Interviewer: The target is a DUF2188 domain-containing protein from unclassified Caudoviricetes: MAKTVDALPTVETAPWRKYADGKAWQLDTQTDLDPPTTAAKARQAAYAWARRNGFQGSFRTDGEHTLYLEMHPAEAAGE

The starting antibody Fv, numbered sequentially along each chain, is: VH: EVQLLESGGDLIQPGGSLRLSCAASGVTLSKYAMSWVRQAPGKGLEWVSIIYLKGSTYYADSVKGRFTISRDNSKNTLYLQMHSLRAEDTAVYYCARGGRDYGMGVWGKGTTVTVSS VL: DIVMTQSPSFLSASVGDRVTITCRASQGIFEDLAWYQQKPGKAPKLLIQAASRLKSGVPSRFSGSGSGTEFTLTISSLQPEDFATYYCQQSFDKPYTFGQGTKVEIK

Computed backbone of the complex, before any changes:
Amino acid sequence: MAKTVDALPTVETAPWRKYADGKAWQLDTQTDLDPPTTAAKARQAAYAWARRNGFQGSFRTDGEHTLYLEMHPAEAAGE
Amino acid sequence: EVQLLESGGDLIQPGGSLRLSCAASGVTLSKYAMSWVRQAPGKGLEWVSIIYLKGSTYYADSVKGRFTISRDNSKNTLYLQMHSLRAEDTAVYYCARGGRDYGMGVWGKGTTVTVSS
Amino acid sequence: DIVMTQSPSFLSASVGDRVTITCRASQGIFEDLAWYQQKPGKAPKLLIQAASRLKSGVPSRFSGSGSGTEFTLTISSLQPEDFATYYCQQSFDKPYTFGQGTKVEIK
């Protein structure tokens, strides 16, 4: 089960980074994300984040509110 | 100059086992997602397996349970351990380096596996 | 599995022709599409990544376009060295499947 945040980040805290650990995650996009969003919009955002940060994975939706994701580094980031 | 060099391809009987190696130079393999891709004679390319930086592995359904991808970082070498080989596994096997741009930009020359009675 | 379908499977063309190869994905893959060139007896060579980004060192006569489910590789003026087989590959969802290939032949 994915975890929610208490407030929108005002600092460099990407909501997707905590799911980029190589494990498969199931997110309820109404309760696990803030603001709540659709699975389609969440998938697009997660995918865009993954591309920008050098991750590769799978991004699957089920209905309007369920996102499954799994992200792996495709190359060392140099950090 | 990055180079990948496969070895270990051979003629083998069905049911046999074989281990392919992919030696890398000019690049540290543990910094990249690495894949095996095969090509049967006269056929197209088929993705076989990938290993990610942290060691997670994935396989095409056609080889799942029979093939194991692994990496030895101290030798900078990628492996494909193949068991229960079948005639349809006959192919040239390539190792290929991925990256953040998702294309496989570096390929080895290939090693040939022939499975025949 | 995401099925990648190339069209045409074979293409006969003359030097100087504009060549277009299409790749269709069975579901949306955003821009996670690569194009490869392969000559007989050789390993594939990456031409285009992220649907439209030309790999360094690849001649500018090659271009890619598309997103979602429909993608196109274009060679603006075919050269003798471009007679080869071309493959598309998606990298959006495992397994990372290839198209069946398009063989480009002279004449």
């Amino acid at each position: 089960m994915a975890k929610t945040v208490d407030a929108l980040p005002t600092v460099e805290t990407a909501p997707w980074r905590k799911y980029a650990d190589g494990k498969a995650w199931q997110l309820d996009t109404q309760t696990d994300l803030d603001p709540p969003t659709t699975a389609a919009k969440a998938r697009q955002a997660a995918y865009a984040w993954a591309r920008r940060n050098g991750f590769q994975g799978s991004f699957r939706t089920d209905g309007e509110h369920t996102l499954y994701l799994e992200m792996h580094p495709a190359e060392a980031a140099g950090e | 100059e990055v180079q990948l060099l496969e070895s270990g391809g051979d003629l083998i009987q069905p049911g046999g086992s074989l281990r392919l190696s992919c030696a890398a130079s000019g690049v540290t393999l543990s910094k990249y997602a690495m894949s095996w891709v095969r090509q049967a004679p006269g056929k197209g390319l088929e993705w076989v397996s990938i290993i990610y930086l942290k060691g997670s592995t994935y396989y095409a359904d056609s080889v799942k349970g029979r093939f194991t991808i692994s990496r030895d970082n101290s030798k900078n070498t990628l492996y494909l351990q193949m068991h229960s080989l079948r005639a349809e596994d006959t192919a040239v096997y390539y190792c290929a380096r991925g990256g953040r741009d998702y294309g496989m930009g570096v390929w080895g020359k290939g090693t040939t596996v022939t499975v025949s009675s | 599995d995401i099925v990648m379908t190339q069209s045409p499977s074979f293409l006969s063309a003359s030097v100087g022709d504009r060549v277009t190869i299409t790749c269709r994905a069975s579901q949306g893959i955003f821009e996670d599409l690569a194009w490869y060139q392969q000559k007989p007896g050789k390993a594939p060579k990456l031409l285009i990544q992220a649907a439209s980004r030309l790999k360094s060192g690849v001649p500018s006569r090659f271009s890619g376009s598309g997103s979602g489910t429909e993608f196109t590789l274009t060679i603006s003026s075919l050269q003798p060295e471009d007679f080869a087989t071309y493959y598309c590959q998606q990298s959006f969802d495992k397994p990372y499947t290839f198209g069946q290939g398009t063989k480009v032949e002279i004449k």

Designer: Every structure and outcome here is a computed prediction, with nothing measured in a lab.

Interviewer: Would VH K31R + VH Y102L + VL E31K make the binder better?

Designer: Probably not; it looks far worse. In the baseline, VH K31 holds target A76, VL E31 grazes target Y47, and VH Y102 lies against target R51, F55 and Q56, hydrogen-bonding to the F55 backbone. Leucine cannot make that bond, but the variant has no reliable placement, so the cause stays open.

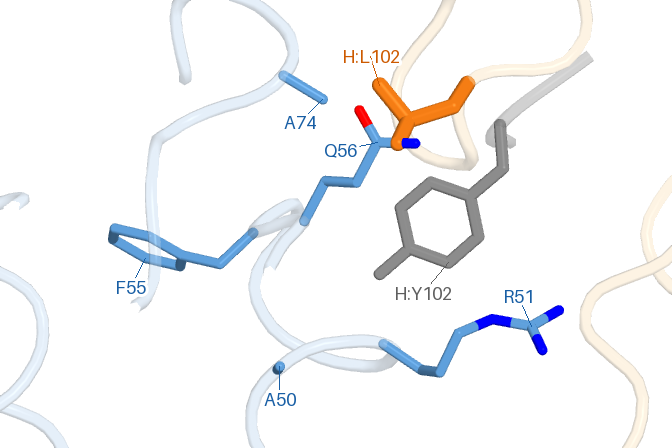
VH Y102L overlaid on the baseline pose, with the old side chain gray, the new one orange, and target residues including R51, F55 and Q56 blue. The close-ups each come from a single predicted structure, whose polar contacts are dashed; the text counts only contacts that most of the models share.

Interviewer: Does VH Y52A + VH R100Y + VL S91K strengthen or weaken the complex?

Designer: It weakens the predicted complex greatly, leaving the new contacts uncertain. Alanine removes the ring resting on target H72, tyrosine replaces an arginine bonded to the target R52 backbone, and lysine adds bulk near target Q56. Any could be responsible.

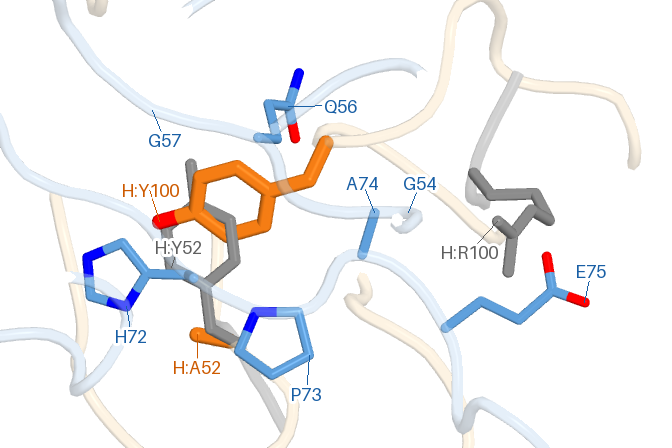
VH R100Y + VH Y52A on the baseline pose, near target G54, H72 and E75.

Interviewer: Judge VH L53V + VH S56D + VL F30L: does binding drop?

Designer: Yes, predicted binding drops steeply. VH L53 sits against target P73, E75 and A76, and VL F30 against target Q44 and Y47, while VH S56 is peripheral. Smaller side chains may cover those patches poorly, though no dependable structure shows it.

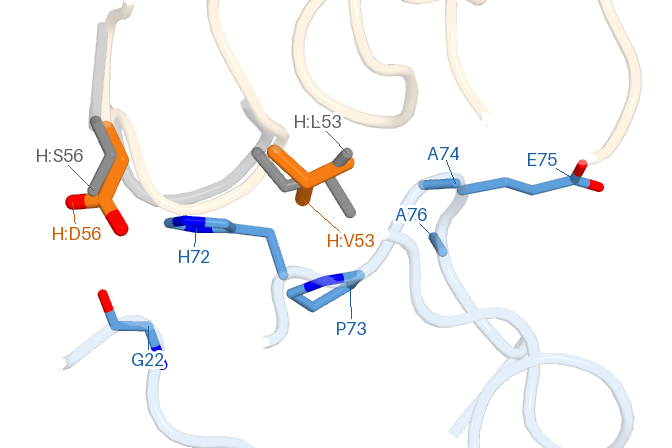
VH L53V + VH S56D on the baseline pose, near target G22, H72, P73 and E75.

Interviewer: Does binding rise after VH R100W?

Designer: No, it is predicted to fall sharply, with no clear docking. This CDR-H3 arginine bonds to the target R52 backbone and lies along target G54 and E75. The lone swap suggests that a rigid, neutral ring cannot replace a flexible, positive hydrogen-bond donor there.

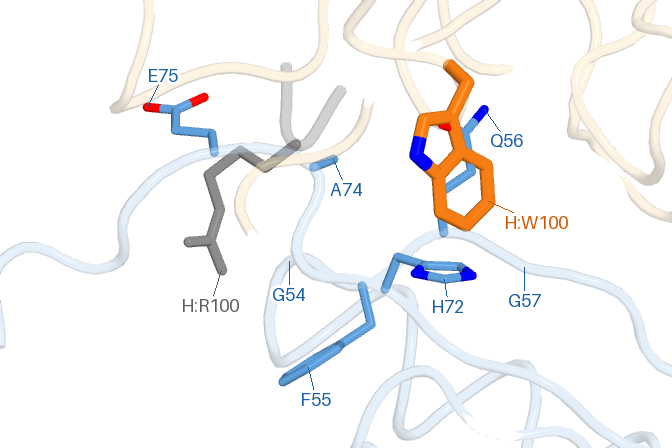
VH R100W on the baseline pose, near target G54, Q56 and E75.

Interviewer: Would VH K31N + VH Y32H + VH R100Y improve the binder?

Designer: Probably not; it looks much worse and cannot be placed reliably. Losing VH R100 again is a plausible cause, but the CDR-H1 swaps also alter residues touching target A76 and E75.

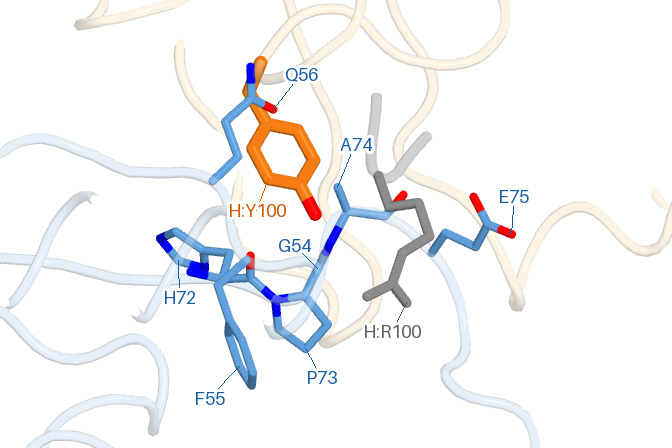
VH R100Y on the baseline pose, near target G54, F55 and E75.

Interviewer: Does VL F30M strengthen or weaken the complex?

Designer: Neither, by prediction, so the baseline stays. Methionine covers target Q44 and Y47 as phenylalanine does, suggesting that this helical patch accepts a hydrophobic partner without a ring.

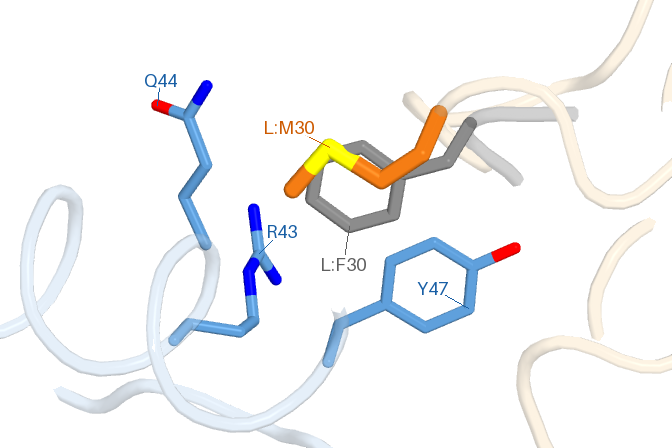
VL F30M beside target R43, Q44 and Y47.

Interviewer: Consider VH L53T + VL F30S + VL E31K: does binding drop?

Designer: Yes, modelled binding drops heavily. Two hydrophobic residues become small and polar, possibly giving up packing around target P73 and Y47, and a charge is reversed too. Without a trustworthy structure, these effects cannot be separated.

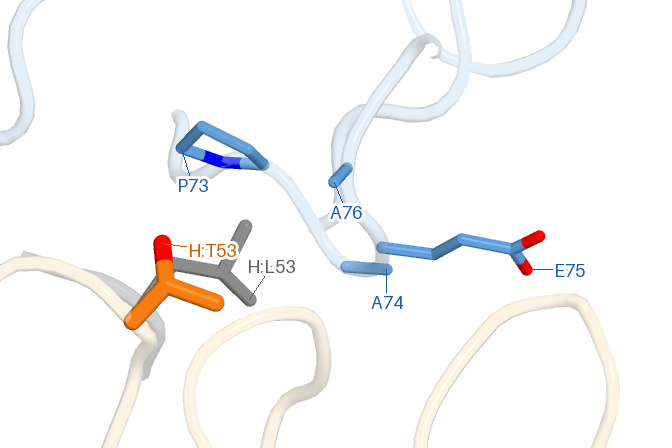
VH L53T on the baseline pose, near target P73, E75 and A76.

Interviewer: Tell me whether binding rises after VH Y58H + VH Y102Q + VL F92K.

Designer: No, it is expected to fall a long way, and no convincing arrangement emerges. Besides changing VH Y102, this replaces VH Y58, which hydrogen-bonds to target E70 and H72. It also puts a charge where VL F92 meets target Y47 and F59, probably a poor substitute for ring packing.

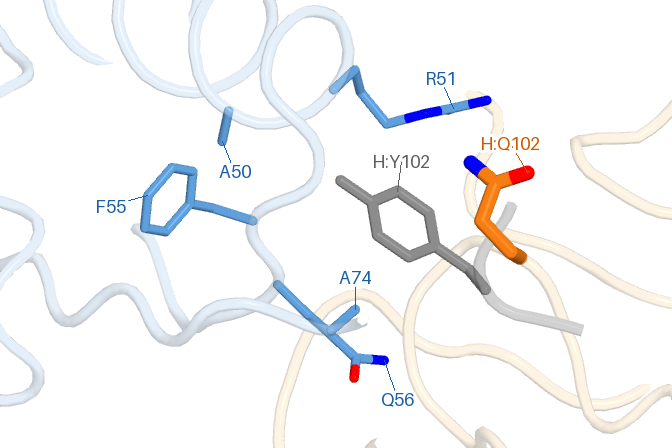
VH Y102Q on the baseline pose, near target R51, F55 and Q56.

Interviewer: Would VH Y32F + VH S56F + VL A50L make it better?

Designer: Probably not; it looks far worse. VH Y32 loses its hydroxyl near target E75. VH S56 only brushes target G22 and H72, as VL A50 does target R51, so enlarging them might cause crowding, but the new geometry is too uncertain to tell.

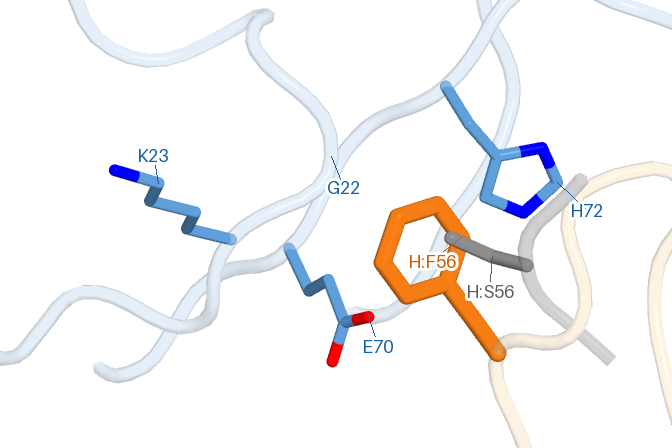
VH S56F beside target G22, K23, E70 and H72.

Interviewer: Does VH K31R + VH G99S + VL F30M strengthen or weaken the complex?

Designer: It strengthens the predicted complex and becomes the baseline. VH R31 keeps the backbone pairing with target A76 and adds a hydrogen bond to the target G78 backbone. VH S99 remains marginal, and VL M30 still covers target Q44 and Y47. Elsewhere, VL E31 gains a salt bridge to target R51, and VL F92 a backbone bond to target F59. Arginine's reach may help, but its contribution is not isolated.

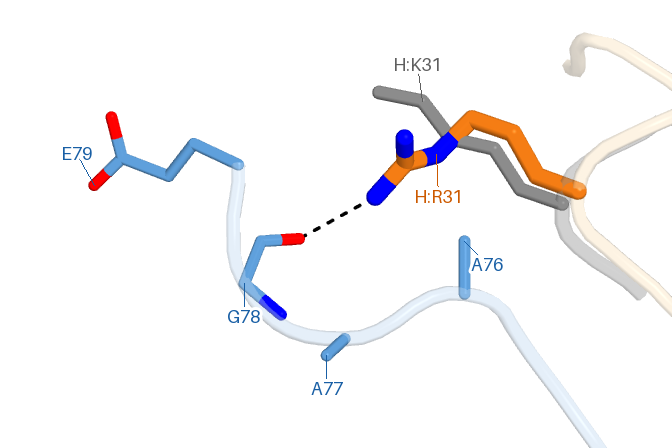
VH K31R beside target A76, A77, G78 and E79.

Interviewer: Judge VH Y102L + VL E31K + VL K94R: does binding drop?

Designer: No, predicted binding climbs, and all three swaps join the baseline. VH L102 gives up tyrosine's hydrogen bonds but nestles against target R51 and Q56. VL K31 loses the bridge to target R51, and its backbone bonds to target Y47, while VL D32 gains bonds to both. VL R94 keeps the salt bridge to target E70, though backbone bonds to target S58 and R60 go. VL R53 also stops crowding the like-charged target R51.

The first two swaps appeared in a much poorer variant earlier, so their effect seems to depend on the surrounding sequence.

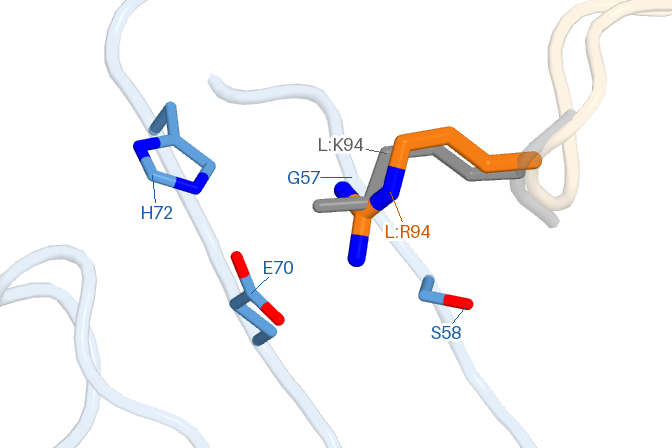
VL K94R beside target G57, S58, E70 and H72.

Interviewer: Does binding rise after VH Y52H + VH L53F + VL K31N?

Designer: No, computed binding falls sharply, with no settled placement. VH Y52 rests on target Q56 and H72, and VH L53 on the stretch from target P73 to A76, so reshaping both may spoil the fit. VL K31 bonds through its backbone, making that swap harder to interpret.

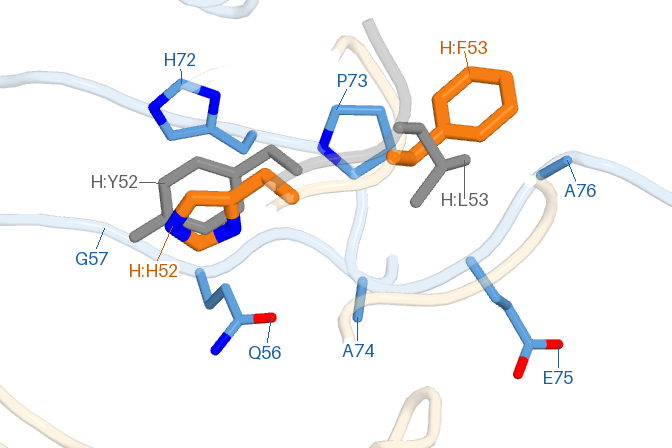
VH L53F + VH Y52H beside target Q56, H72, P73 and E75.

Interviewer: Would VH R31Q + VL M30Q + VL D32V help?

Designer: Probably not; it looks much worse, and its contacts are unresolved. Valine cannot keep the VL D32 salt bridge to target R51. The glutamines remove a charge paired with target E79 and put a polar group in the patch facing target Y47.

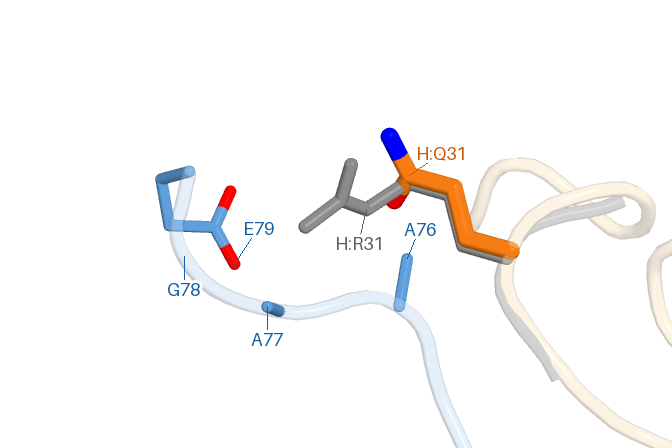
VH R31Q on the baseline pose, near target A76, G78 and E79.

Interviewer: Does VH Y32F + VH D101N + VH L102I strengthen or weaken the complex?

Designer: It weakens it severely in the prediction, leaving no credible pose. These conservative swaps remove a hydroxyl near target E75 and a charge near target R51, and shift a branch point against target R51 and Q56. The contacts do not explain so large a loss.

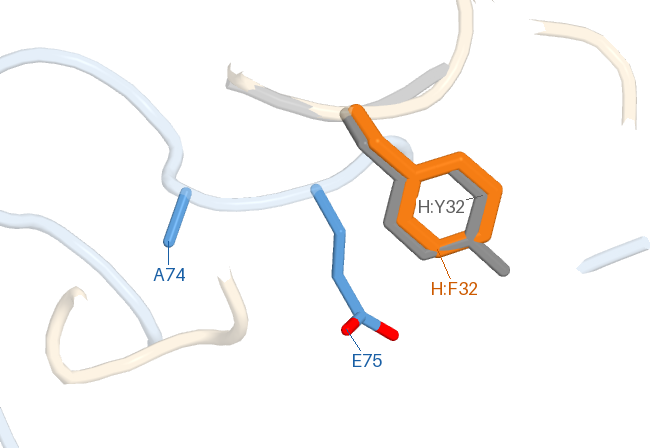
VH Y32F on the baseline pose, near target A74 and E75.

Interviewer: Take VH Y58P + VH D101P + VL D32N: does binding drop?

Designer: Yes, expected binding plunges, and the docking is unclear. The swaps remove the VH Y58 hydroxyl that can bond to target E70 and the VL D32 charge facing target R51. Two prolines may also distort the loops.

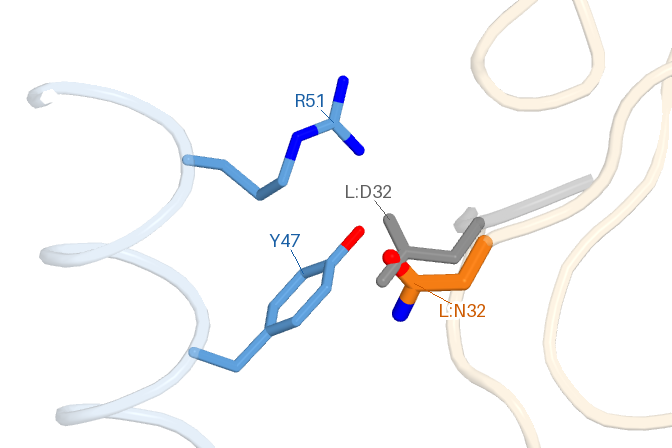
VL D32N on the baseline pose, near target Y47 and R51.

Interviewer: Determine whether binding rises after VH Y32F + VL D32N + VL R94W.

Designer: No, it is predicted to fall. VH F32 still touches target E75, and VL W94 spreads over target G57, S58, E70 and H72. However, the VL swaps lose the salt bridges to target R51 and E70, and the added packing apparently does not compensate.

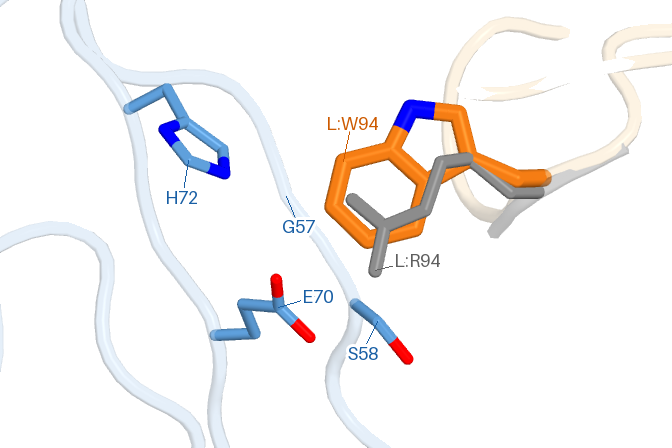
VL R94W beside target G57, S58, E70 and H72.

Interviewer: Would VL R53S make the binder better?

Designer: Probably, yes, and it becomes the baseline. Neither residue at this CDR-L2 position touches the target consistently, so contacts do not explain the gain. Less positive charge near the target's arginine-rich helix is one possibility.

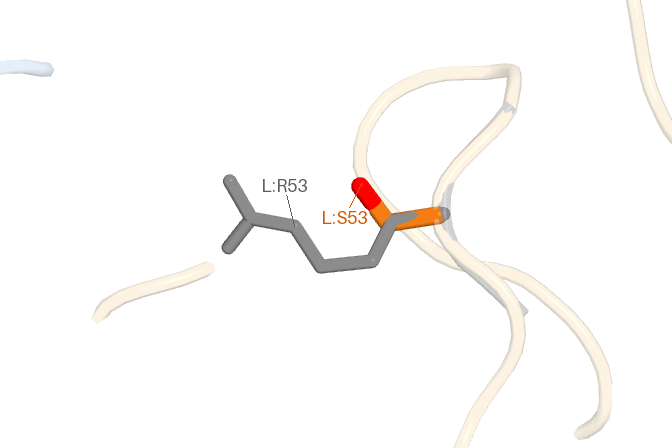
VL R53S, with no target residue close enough to be drawn.

Interviewer: Which design is best overall?

Designer: The one carrying VH K31R + VH G99S + VH Y102L + VL F30M + VL E31K + VL R53S + VL K94R. It is predicted to be far better than the start, with moderate confidence in its interface.

Its sequence is: VH: EVQLLESGGDLIQPGGSLRLSCAASGVTLSRYAMSWVRQAPGKGLEWVSIIYLKGSTYYADSVKGRFTISRDNSKNTLYLQMHSLRAEDTAVYYCARGSRDLGMGVWGKGTTVTVSS VL: DIVMTQSPSFLSASVGDRVTITCRASQGIMKDLAWYQQKPGKAPKLLIQAASSLKSGVPSRFSGSGSGTEFTLTISSLQPEDFATYYCQQSFDRPYTFGQGTKVEIK

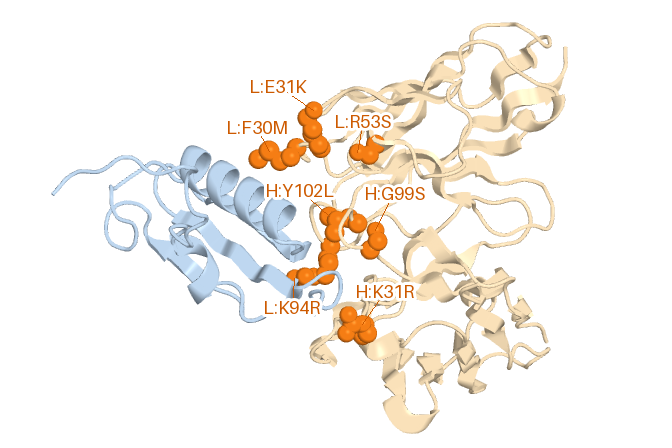
The whole final complex, with the target pale blue, the binder pale orange, and side chains that differ from the start as orange spheres.

Interviewer: What does this target want from a binder?

Designer: The predictions favor matched charges: acidic VL D32 and D93 facing target R51 and R60, and a basic residue at VL 94 facing target E70, which VH Y58 also hydrogen-bonds. They favor arginines at VH 100 and 31 reaching the target backbone, alongside backbone pairing from VH 31 and 33 to target A76 and A74.

For packing, they favor methionine or phenylalanine at VL 30 and aromatic VL F92 around target Y47. Tyrosines at VH 32, VH 52 and VL 96 cover target E75, H72 and Q56, and leucines at VH 53 and 102 meet target P73 and R51. Just outside the interface, serine is preferred to arginine at VL 53.

They argue against an aromatic at VH 100 and, less certainly because those swaps come in groups, against neutralizing the salt bridges or reshaping VH Y52, L53 and Y58.